# Fitting a helical minibinder to a heavy-metal-associated domain

A surface that mixes greasy side chains, charges and exposed backbone poses a chemical problem: a binder has to cover the nonpolar parts without leaving polar groups stripped of water and unpaired. The heavy-metal-associated domain-containing protein from Gemmatimonadota offered such a surface, formed by a helix and the strands beside it. Nothing here was tested at the bench, and all structures and effects on binding came from computation.

Target sequence: MTSLQLTIDGMSCGHCVMAVQKALRALDGVDVQQVQIGSASLQFDPAKRTANDILEAVRDAGYEPHTAANA

Starting binder, 94 residues: SSEEELRRLRERLDELMLRLFMLLYRAVKEEEEVVDRGFELMEEYFEAEDPQEMLEAARELIRLAKKYESEEMREVIRQIRRVRARMLEIVRSQ

This is the structural model for those sequences.
């Protein structure tokens, strides 16, 4: 499993957190560890998913994610 | 003011509800029906327009979470109950 930290623009309320959590849960090979306003932490199986798959799922939910590796 | 306090309590309750849901999710993520019920209750909580509906959804999430209670959940549940009780006092005094 590979760790990924995201910052997520456009998340202003708890409903936004639930939407992101739901979108990430739907991805096979992703283990969501924490979602909060403005950020998410997770692990994913690189044999099943890419970081870009995860970013696109968050975008599809209506928010703009950025990777925070090295932050 | 009571309006300012209610707003701050609602923000605190939102944080606590999200924390409780995440703890529950991590404990039972393989139990699809329990996870789905948790999502349903969180939707009811955030979409409620009536304070009584919102606080009832919070109570129902506590009931669900207590079946899988951990030490960390117990603390979050205690805080939710405290905030919920204060919000009910304020709502009742209006």
């Amino acid at each position: 499993m590979t760790s990924l930290q995201l910052t997520i623009d456009g998340m202003s309320c708890g409903h936004c957190v639930m939407a992101v959590q739901k979108a990430l849960r739907a991805l096979d090979g992703v283990d969501v560890q924490q979602v909060q306003i403005g950020s998410a932490s997770l692990q994913f199986d690189p044999a099943k998913r890419t970081a870009n798959d995860i970013l696109e799922a968050v975008r599809d939910a209506g928010y703009e994610p950025h990777t925070a590796a090295n932050a | 003011s009571s309006e300012e306090e209610l707003r701050r309590l609602r923000e605190r309750l939102d944080e606590l509800m999200l924390r409780l849901f995440m703890l529950l999710y991590r404990a039972v993520k393989e139990e699809e029906e329990v996870v789905d019920r948790g999502f349903e209750l969180m939707e009811e909580y955030f979409e409620a327009e009536d304070p009584q509906e919102m606080l009832e959804a919070a109570r129902e999430l506590i009931r669900l979470a207590k079946k899988y209670e951990s030490e960390e959940m117990r603390e979050v549940i205690r805080q939710i109950r405290r905030v919920r009780a204060r919000m009910l006092e304020i709502v009742r005094s209006q």

The binder met the target through two helices. On helix 1, Leu18 and Phe21 lay against the target's helix around Met18, binder Met22 reached the target's strand, and Tyr25 rested on target Arg25. Helix 2 ran along the target's helix, presenting Val35, Asp36, Phe39, Met42, Glu43 and Phe46. Each new design was made from the best one so far, called the working design, and compared with it.

## Around the target's Met18 and the neighboring strand

The change F46Y left predicted affinity about the same. The binder's Phe46 had covered target Gly14, His15 and Met18, and tyrosine did likewise while adding a hydrogen bond to the Gly14 backbone. Binder Phe21 meanwhile lost touch with target Gln21. A hydroxyl must give up water to make such a bond, which may explain the even trade. The starting binder remained the working design.

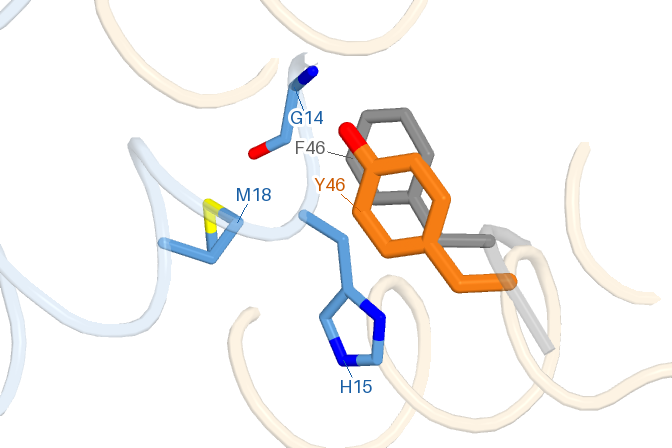
F46Y beside target Gly14, His15 and Met18, with the old side chain in gray, the new one in orange and the target's residues in blue. Throughout, dashed lines are the polar contacts of just the one model drawn; the text follows the consensus of the predictions, so the two can differ.

Together, R26N and M42V were predicted to be harmful and were dropped. The binder's Arg26 had only grazed target Gln33, whereas Met42 had lain against target Met18. The new design could not be placed reliably on the target. Valine is shorter than methionine and less suited to a helix, making it a plausible cause, but the two changes were not separated.

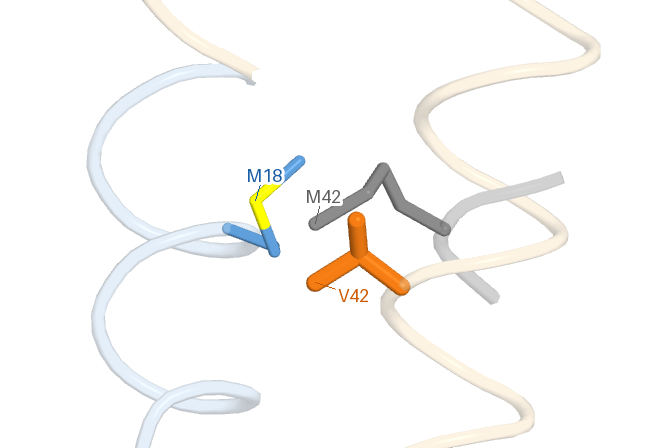
M42V next to target Met18.

M22N with A58V was predicted to be harmless, though it brought no gain and was not kept. Binder Met22 had touched target Gln21, Gln34 and Val35. Asparagine retained the Gln34 contact and hydrogen-bonded to the backbone of target Val35, while binder Leu18 slipped off target Met18. Binder position 58, on helix 3, made no lasting contact with either side chain. The strand edge apparently accepted a polar neighbor as readily as a greasy one.

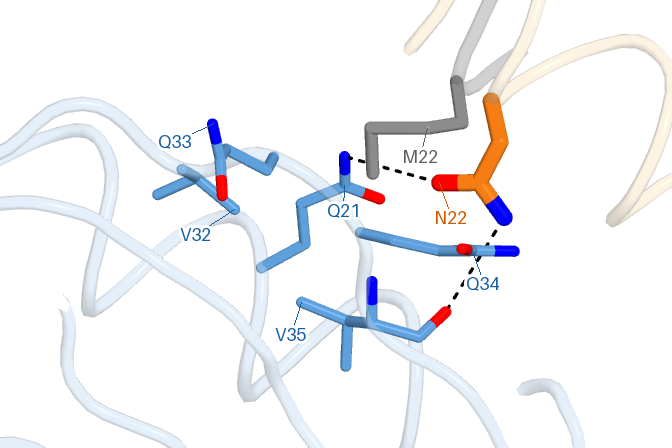
M22N beside target Gln21 and the strand from Val32 to Val35.

M42Y alone gave a predicted loss. With tyrosine replacing the binder methionine that had met target Met18, no dependable binding geometry emerged. A flexible methionine can mold itself around another side chain, and a rigid ring probably could not fit the same space. Met42 stayed.

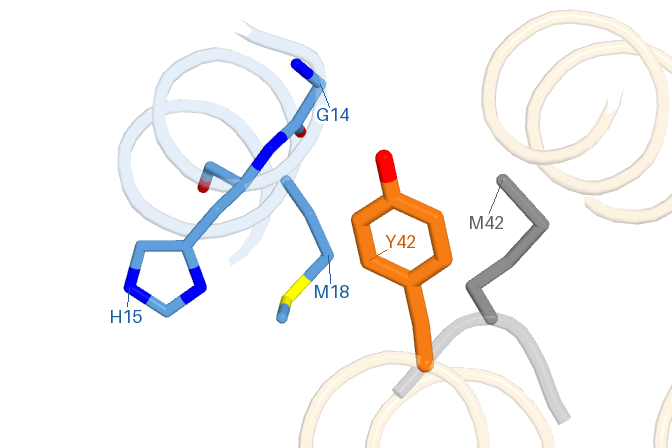
M42Y near target Gly14, His15 and Met18.

## Along the target's helix

Predicted affinity held steady with R19K and F39M. The binder's Phe39 had spanned target Met18, Gln21, Lys22 and Arg25, and methionine reached all but Arg25, which also lost its contact with binder Tyr25. At binder position 19, lysine gave up the arginine's faint touch on target Gln34. The pair was not adopted, but it suggested that position 39 did not need an aromatic ring.

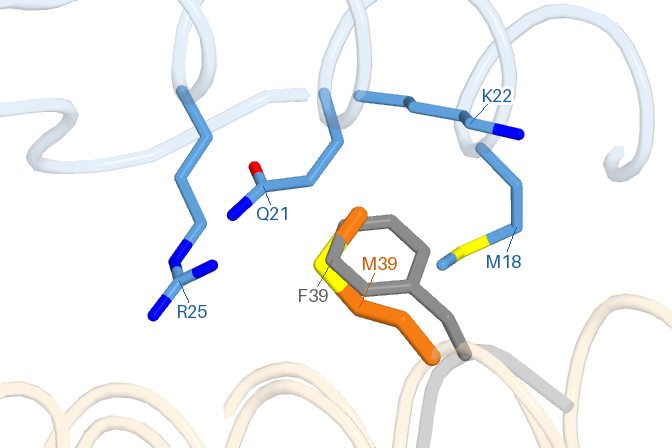
F39M facing target Met18, Gln21, Lys22 and Arg25.

With F39E, predicted affinity rose. The binder's new glutamate still lay against target Met18 and Lys22, and it formed a salt bridge with target Arg25, which phenylalanine had simply leaned on. Binder Tyr25 moved from that arginine to target Val32, touching it and hydrogen-bonding to its backbone, and the backbone of binder Glu32 gained a hydrogen bond to the arginine. Between a lysine and an arginine, an acid likely suited the site better than either nonpolar residue had. This became the working design.

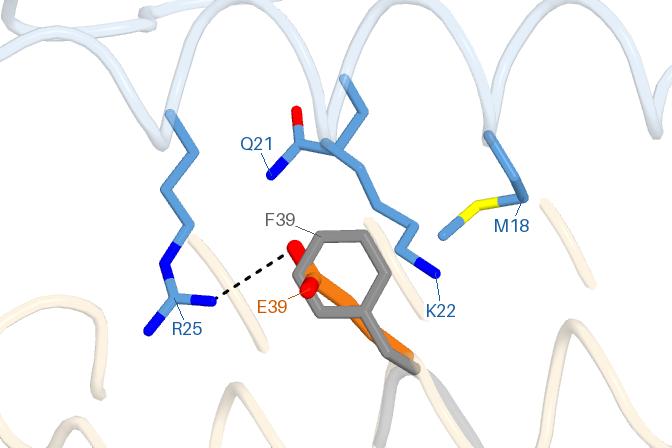
F39E with target Met18, Gln21, Lys22 and Arg25.

Combining Y25F with F46Y produced a predicted gain, and both were carried forward. Without its hydroxyl, binder residue 25 lost the bond to the target's Val32 backbone but nestled against target Gln21, Arg25 and Val32. Binder Tyr46 again bonded to the target's Gly14 backbone. On helix 2, Glu39 gained a hydrogen bond to target Gln21 and Glu43 one to target His15, while Glu32 lost its bond to target Arg25 and Glu47 drew back from His15. F46Y had been neutral earlier, but in a different background, so neither change could take sole credit.

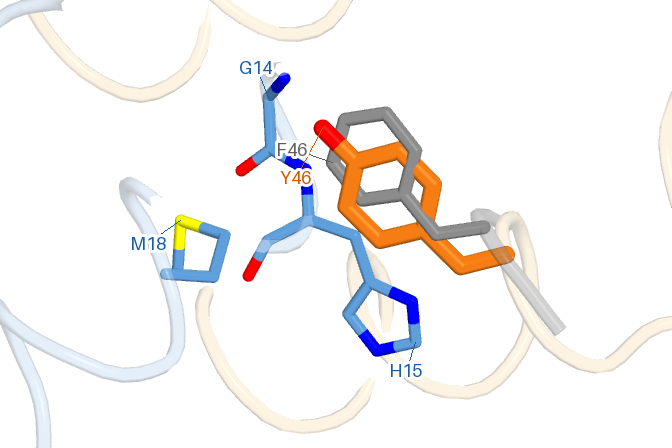
F46Y against target Gly14, His15 and Met18.

A large predicted loss followed F25Y, V35L and R59G, and none was kept. Binder Tyr25 preserved the ring's contacts and regained the bond to the target's Val32 backbone, and binder Leu35 touched target Arg25 as valine had. Binder Leu18 and Met22 even gained contacts, with target Met18 and Gln21 respectively. However, binder Glu39 lost its hydrogen bond to target Gln21, and binder Glu43 its salt bridge to target Lys22. Gly59 had no lasting target contact, though glycine can weaken a helix.

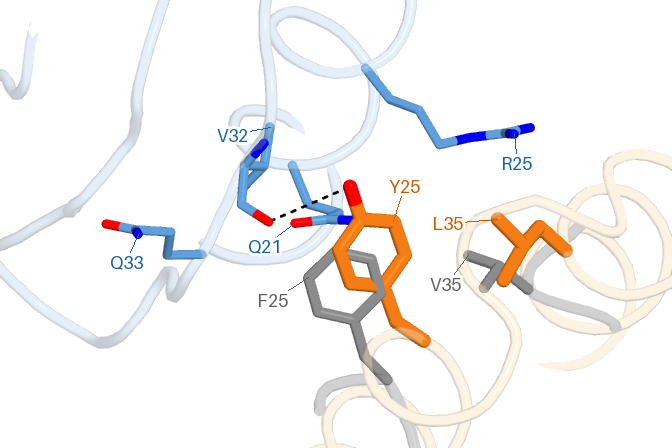
F25Y and V35L near target Gln21, Arg25, Val32 and Gln33.

V35L on its own was also predicted to be very harmful. The binder's leucine still met target Arg25, yet the same links broke, from binder Glu39 to target Gln21 and from binder Glu43 to target Lys22. This change was therefore enough to cause a loss like the preceding one. The longer side chain may have nudged helix 2 out of alignment with its polar partners, and valine was retained.

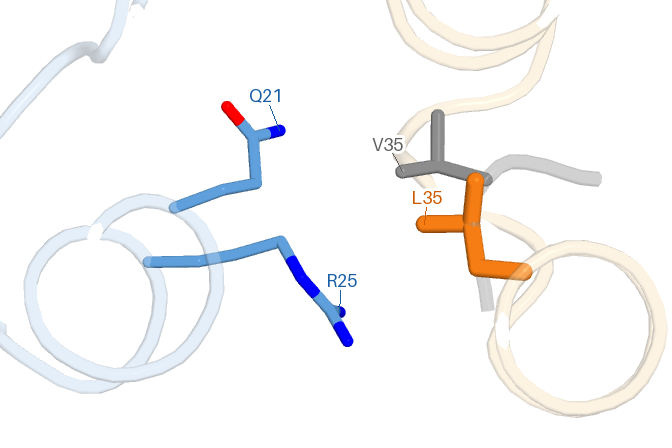
V35L beside target Gln21 and Arg25.

Predicted affinity fell steeply with E32L, D36Q and E39Y, which were discarded. The binder's Asp36 and Glu39 had both formed salt bridges with target Arg25, and Glu32 had brushed it. Without these acids, the model found no convincing complex. Removing so much negative charge around the arginine was a likely cause, although the bulk of tyrosine could have contributed.

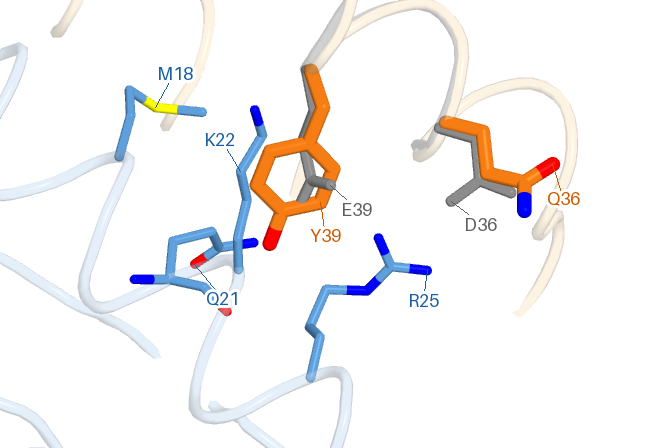
E39Y and D36Q laid onto the earlier design's pose, with target Met18, Gln21, Lys22 and Arg25.

## The aromatic contacts and the connecting loop

The design carrying F25D, E39P and Y46H suffered a heavy predicted loss and was set aside. Its position on the target was uncertain, so only the old contacts offered clues. Aspartate put a charge where the binder's Phe25 had met target Val32, and histidine offered a smaller ring than Tyr46 over target Gly14, His15 and Met18. Proline removed the binder's salt bridge from position 39 to target Arg25 and probably distorted helix 2.

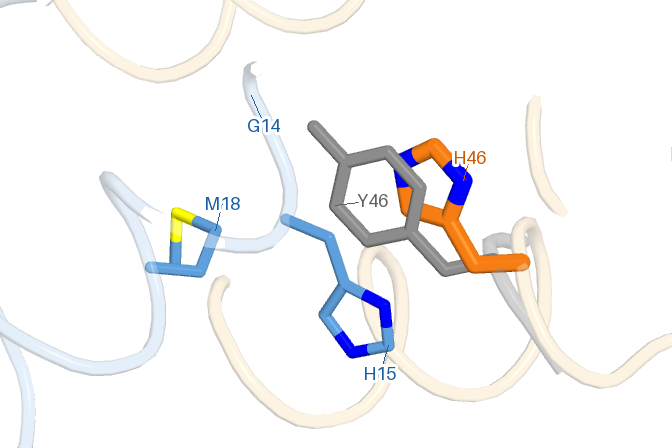
Y46H laid onto the earlier design's pose, near target Gly14, His15 and Met18.

K29R made no appreciable difference to predicted affinity. In the binder's loop, arginine preserved the lysine's salt bridge with target Asp31 and added a hydrogen bond to the target's Val32 backbone. Either positive side chain seemed to serve, and the working design kept lysine.

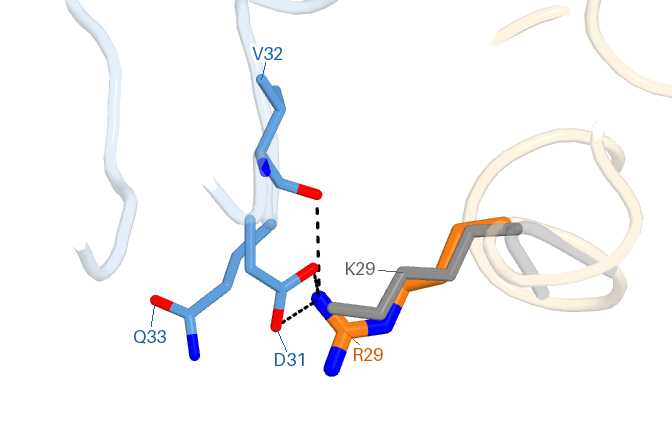
K29R beside target Asp31, Val32 and Gln33.

The pair F21S and Y46E was predicted to be severely harmful. The binder's Phe21 had lain against target Met18 and Gln21, and Tyr46 had covered the same methionine along with Gly14 and His15. With both rings exchanged for polar side chains, no trustworthy complex was obtained. Uncovering Met18 was a reasonable explanation, though each ring's share was unknown. Both rings stayed.

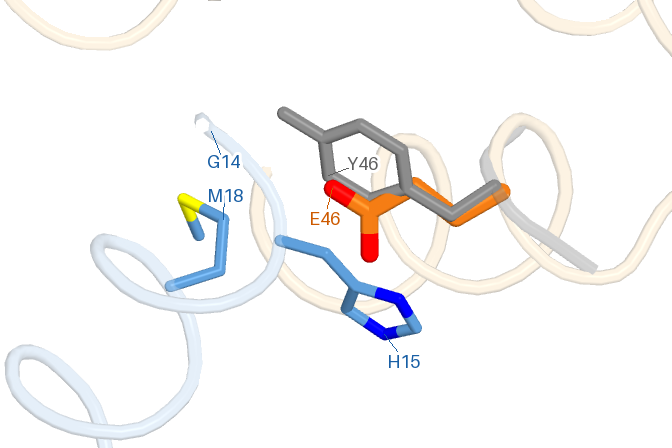
Y46E laid onto the earlier design's pose, with target Gly14, His15 and Met18.

F25V with E43T likewise brought a large predicted loss and was not retained. Binder Phe25 had reached target Gln21, Arg25 and Val32, while binder Glu43 had linked target His15 and Lys22. How the new design would bind was unresolved. Both replacements are short and branch close to the backbone, so they may have fallen short of those partners and strained their helices.

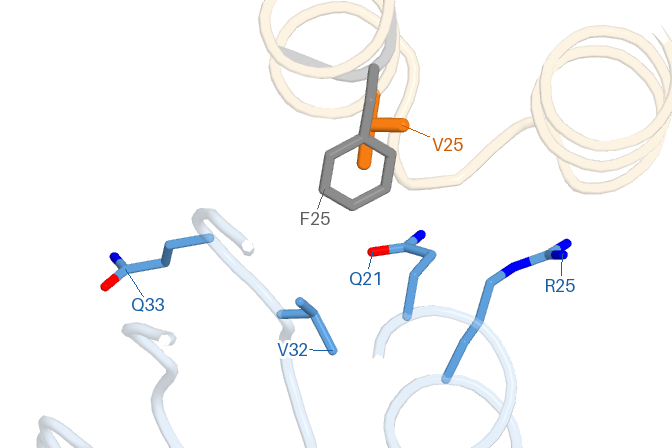
F25V near target Gln21, Arg25, Val32 and Gln33.

## The strand edge and the periphery

M22Q, E32P and E47T were together predicted to be helpful, giving a new working design. Binder Met22 had by then been only loosely in touch with the target, and glutamine made a hydrogen bond to the backbone of target Val35. Binder Pro32 and Thr47 only skimmed target Arg25 and His15, respectively, like the glutamates before them. Proline is often tolerated near the start of a helix, where this one sat.

There were apparent costs too: binder Tyr46 lost its bond to the target's Gly14 backbone, and binder Glu30 came near the similarly charged target Asp31. The glutamine's bond may have helped, but asparagine had made a similar one in a design with no gain, and these changes were never tried singly.

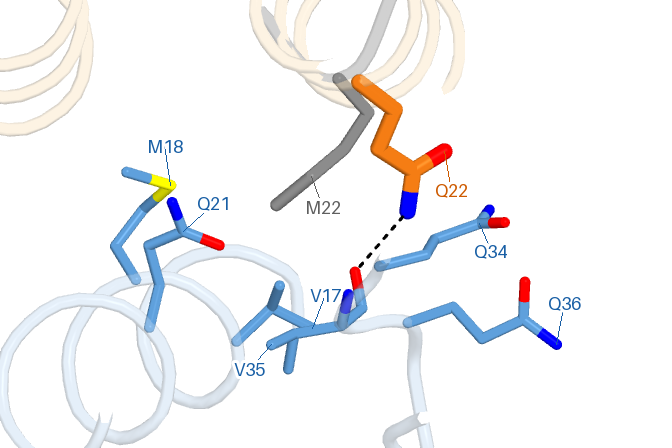
M22Q with target Val17, Met18, Gln21 and the strand from Gln34 to Gln36.

Q79E was predicted to be neutral and was not kept. Neither side chain at this position on the binder's helix 4 engaged the target. Binder Glu43 lay less closely against target His15, with no evident consequence.

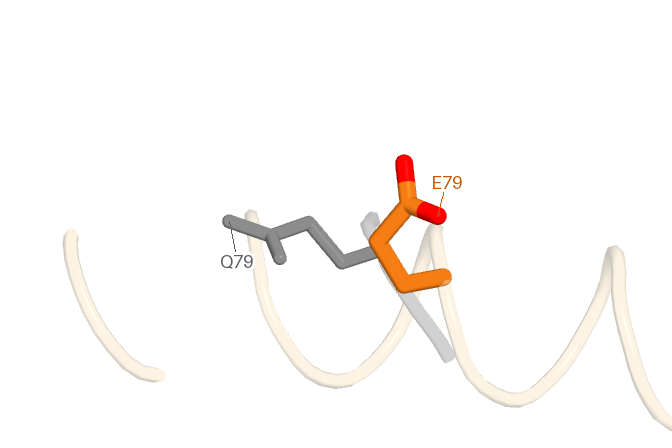
Q79E, with no target residue close enough to be drawn.

With F25M, E39P and Y46Q, predicted affinity dropped sharply, and the working design stood. The changes removed the binder's Phe25 ring, now against target Val32 and Gln33, its Tyr46 ring over target Gly14, His15 and Met18, and its Glu39 salt bridge to target Arg25. No reliable placement was found. A proline in the middle of helix 2 was again suspect, but could not be blamed alone.

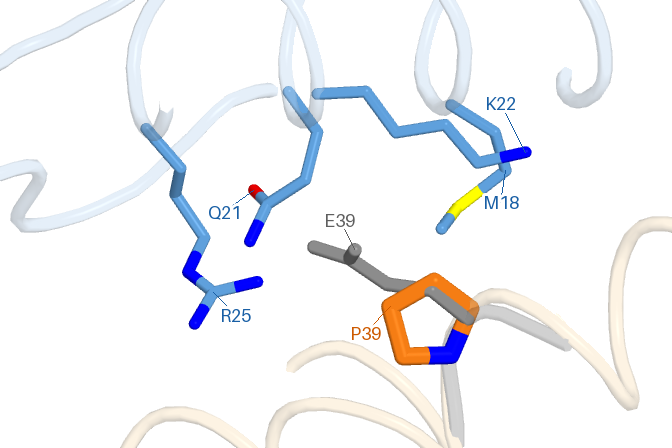
E39P laid onto the earlier design's pose, facing target Met18, Gln21, Lys22 and Arg25.

Q22R, F25W and E43Q gave a major predicted loss and were rejected. The binding arrangement was again in doubt. Arginine and tryptophan may have crowded the target's strand, where binder Gln22 had bonded to the Val35 backbone and Phe25 had met Val32 and Gln33. Glutamine at binder position 43 also lacked the charge for a salt bridge with target Lys22.

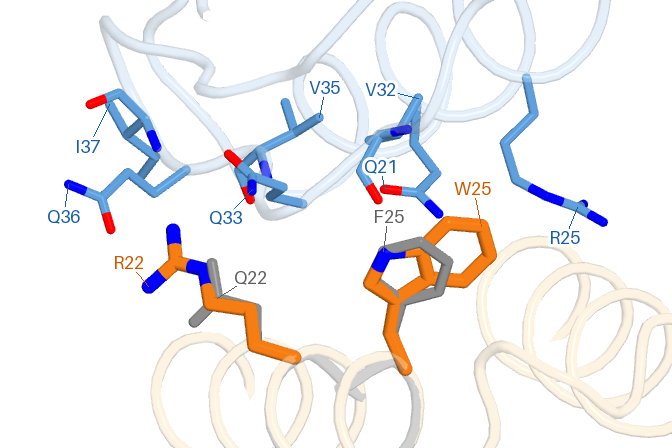
F25W and Q22R laid onto the earlier design's pose, near target Gln21, Arg25, Val32, Gln33 and Val35.

The charge reversal R63E was predicted to be harmless. This position on the binder's helix 3 had no persistent target contact before or after. Binder Glu30 moved away from target Asp31 without a predicted gain, suggesting that their repulsion mattered little. The change was not adopted.

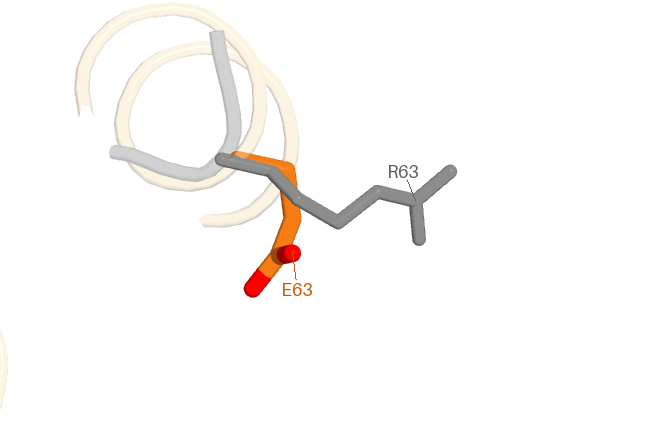
R63E, with no target residue near enough to be shown.

## What the target wants from a binder

The best design carried M22Q, Y25F, E32P, F39E, F46Y and E47T. Its predicted binding was far better than that of the starting binder, and its interface was modelled with confidence.

Best design: SSEEELRRLRERLDELMLRLFQLLFRAVKEEPEVVDRGEELMEEYYTAEDPQEMLEAARELIRLAKKYESEEMREVIRQIRRVRARMLEIVRSQ

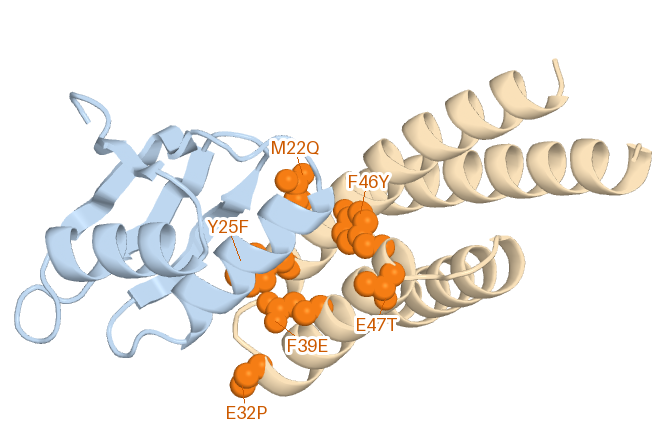
The whole final complex, with the target in pale blue, the binder in pale orange and the side chains that differ from the start as orange spheres.

The predictions favored nonpolar cover around the target's Met18, bordered by acids facing its Lys22 and Arg25. The cover came from binder Phe21, a flexible Met42 and an aromatic ring at position 46, with Leu18 over neighboring Gly14, Val17 and Ile37 of the target. The acids were binder Asp36, Glu39 and Glu43, and Glu39 had the clearest support because it gave a predicted gain by itself. Beside target Arg25, binder position 35 was better served by valine than by leucine.

Along the target's strand, the favored binder offered phenylalanine at position 25, glutamine at 22 to meet the backbone, and a positive side chain at 29 for target Asp31. The first two were improvements only as parts of combinations. Extra backbone hydrogen bonds did not by themselves raise predicted affinity, and new acids away from the interface made little difference.

The predictions argued most directly against leucine at binder position 35 and tyrosine at 42. On the weaker evidence of combined changes, they also argued against replacing the interface rings with small or polar residues, crowding the strand, placing proline in the middle of helix 2, and removing the acids that faced the target's Lys22 and Arg25.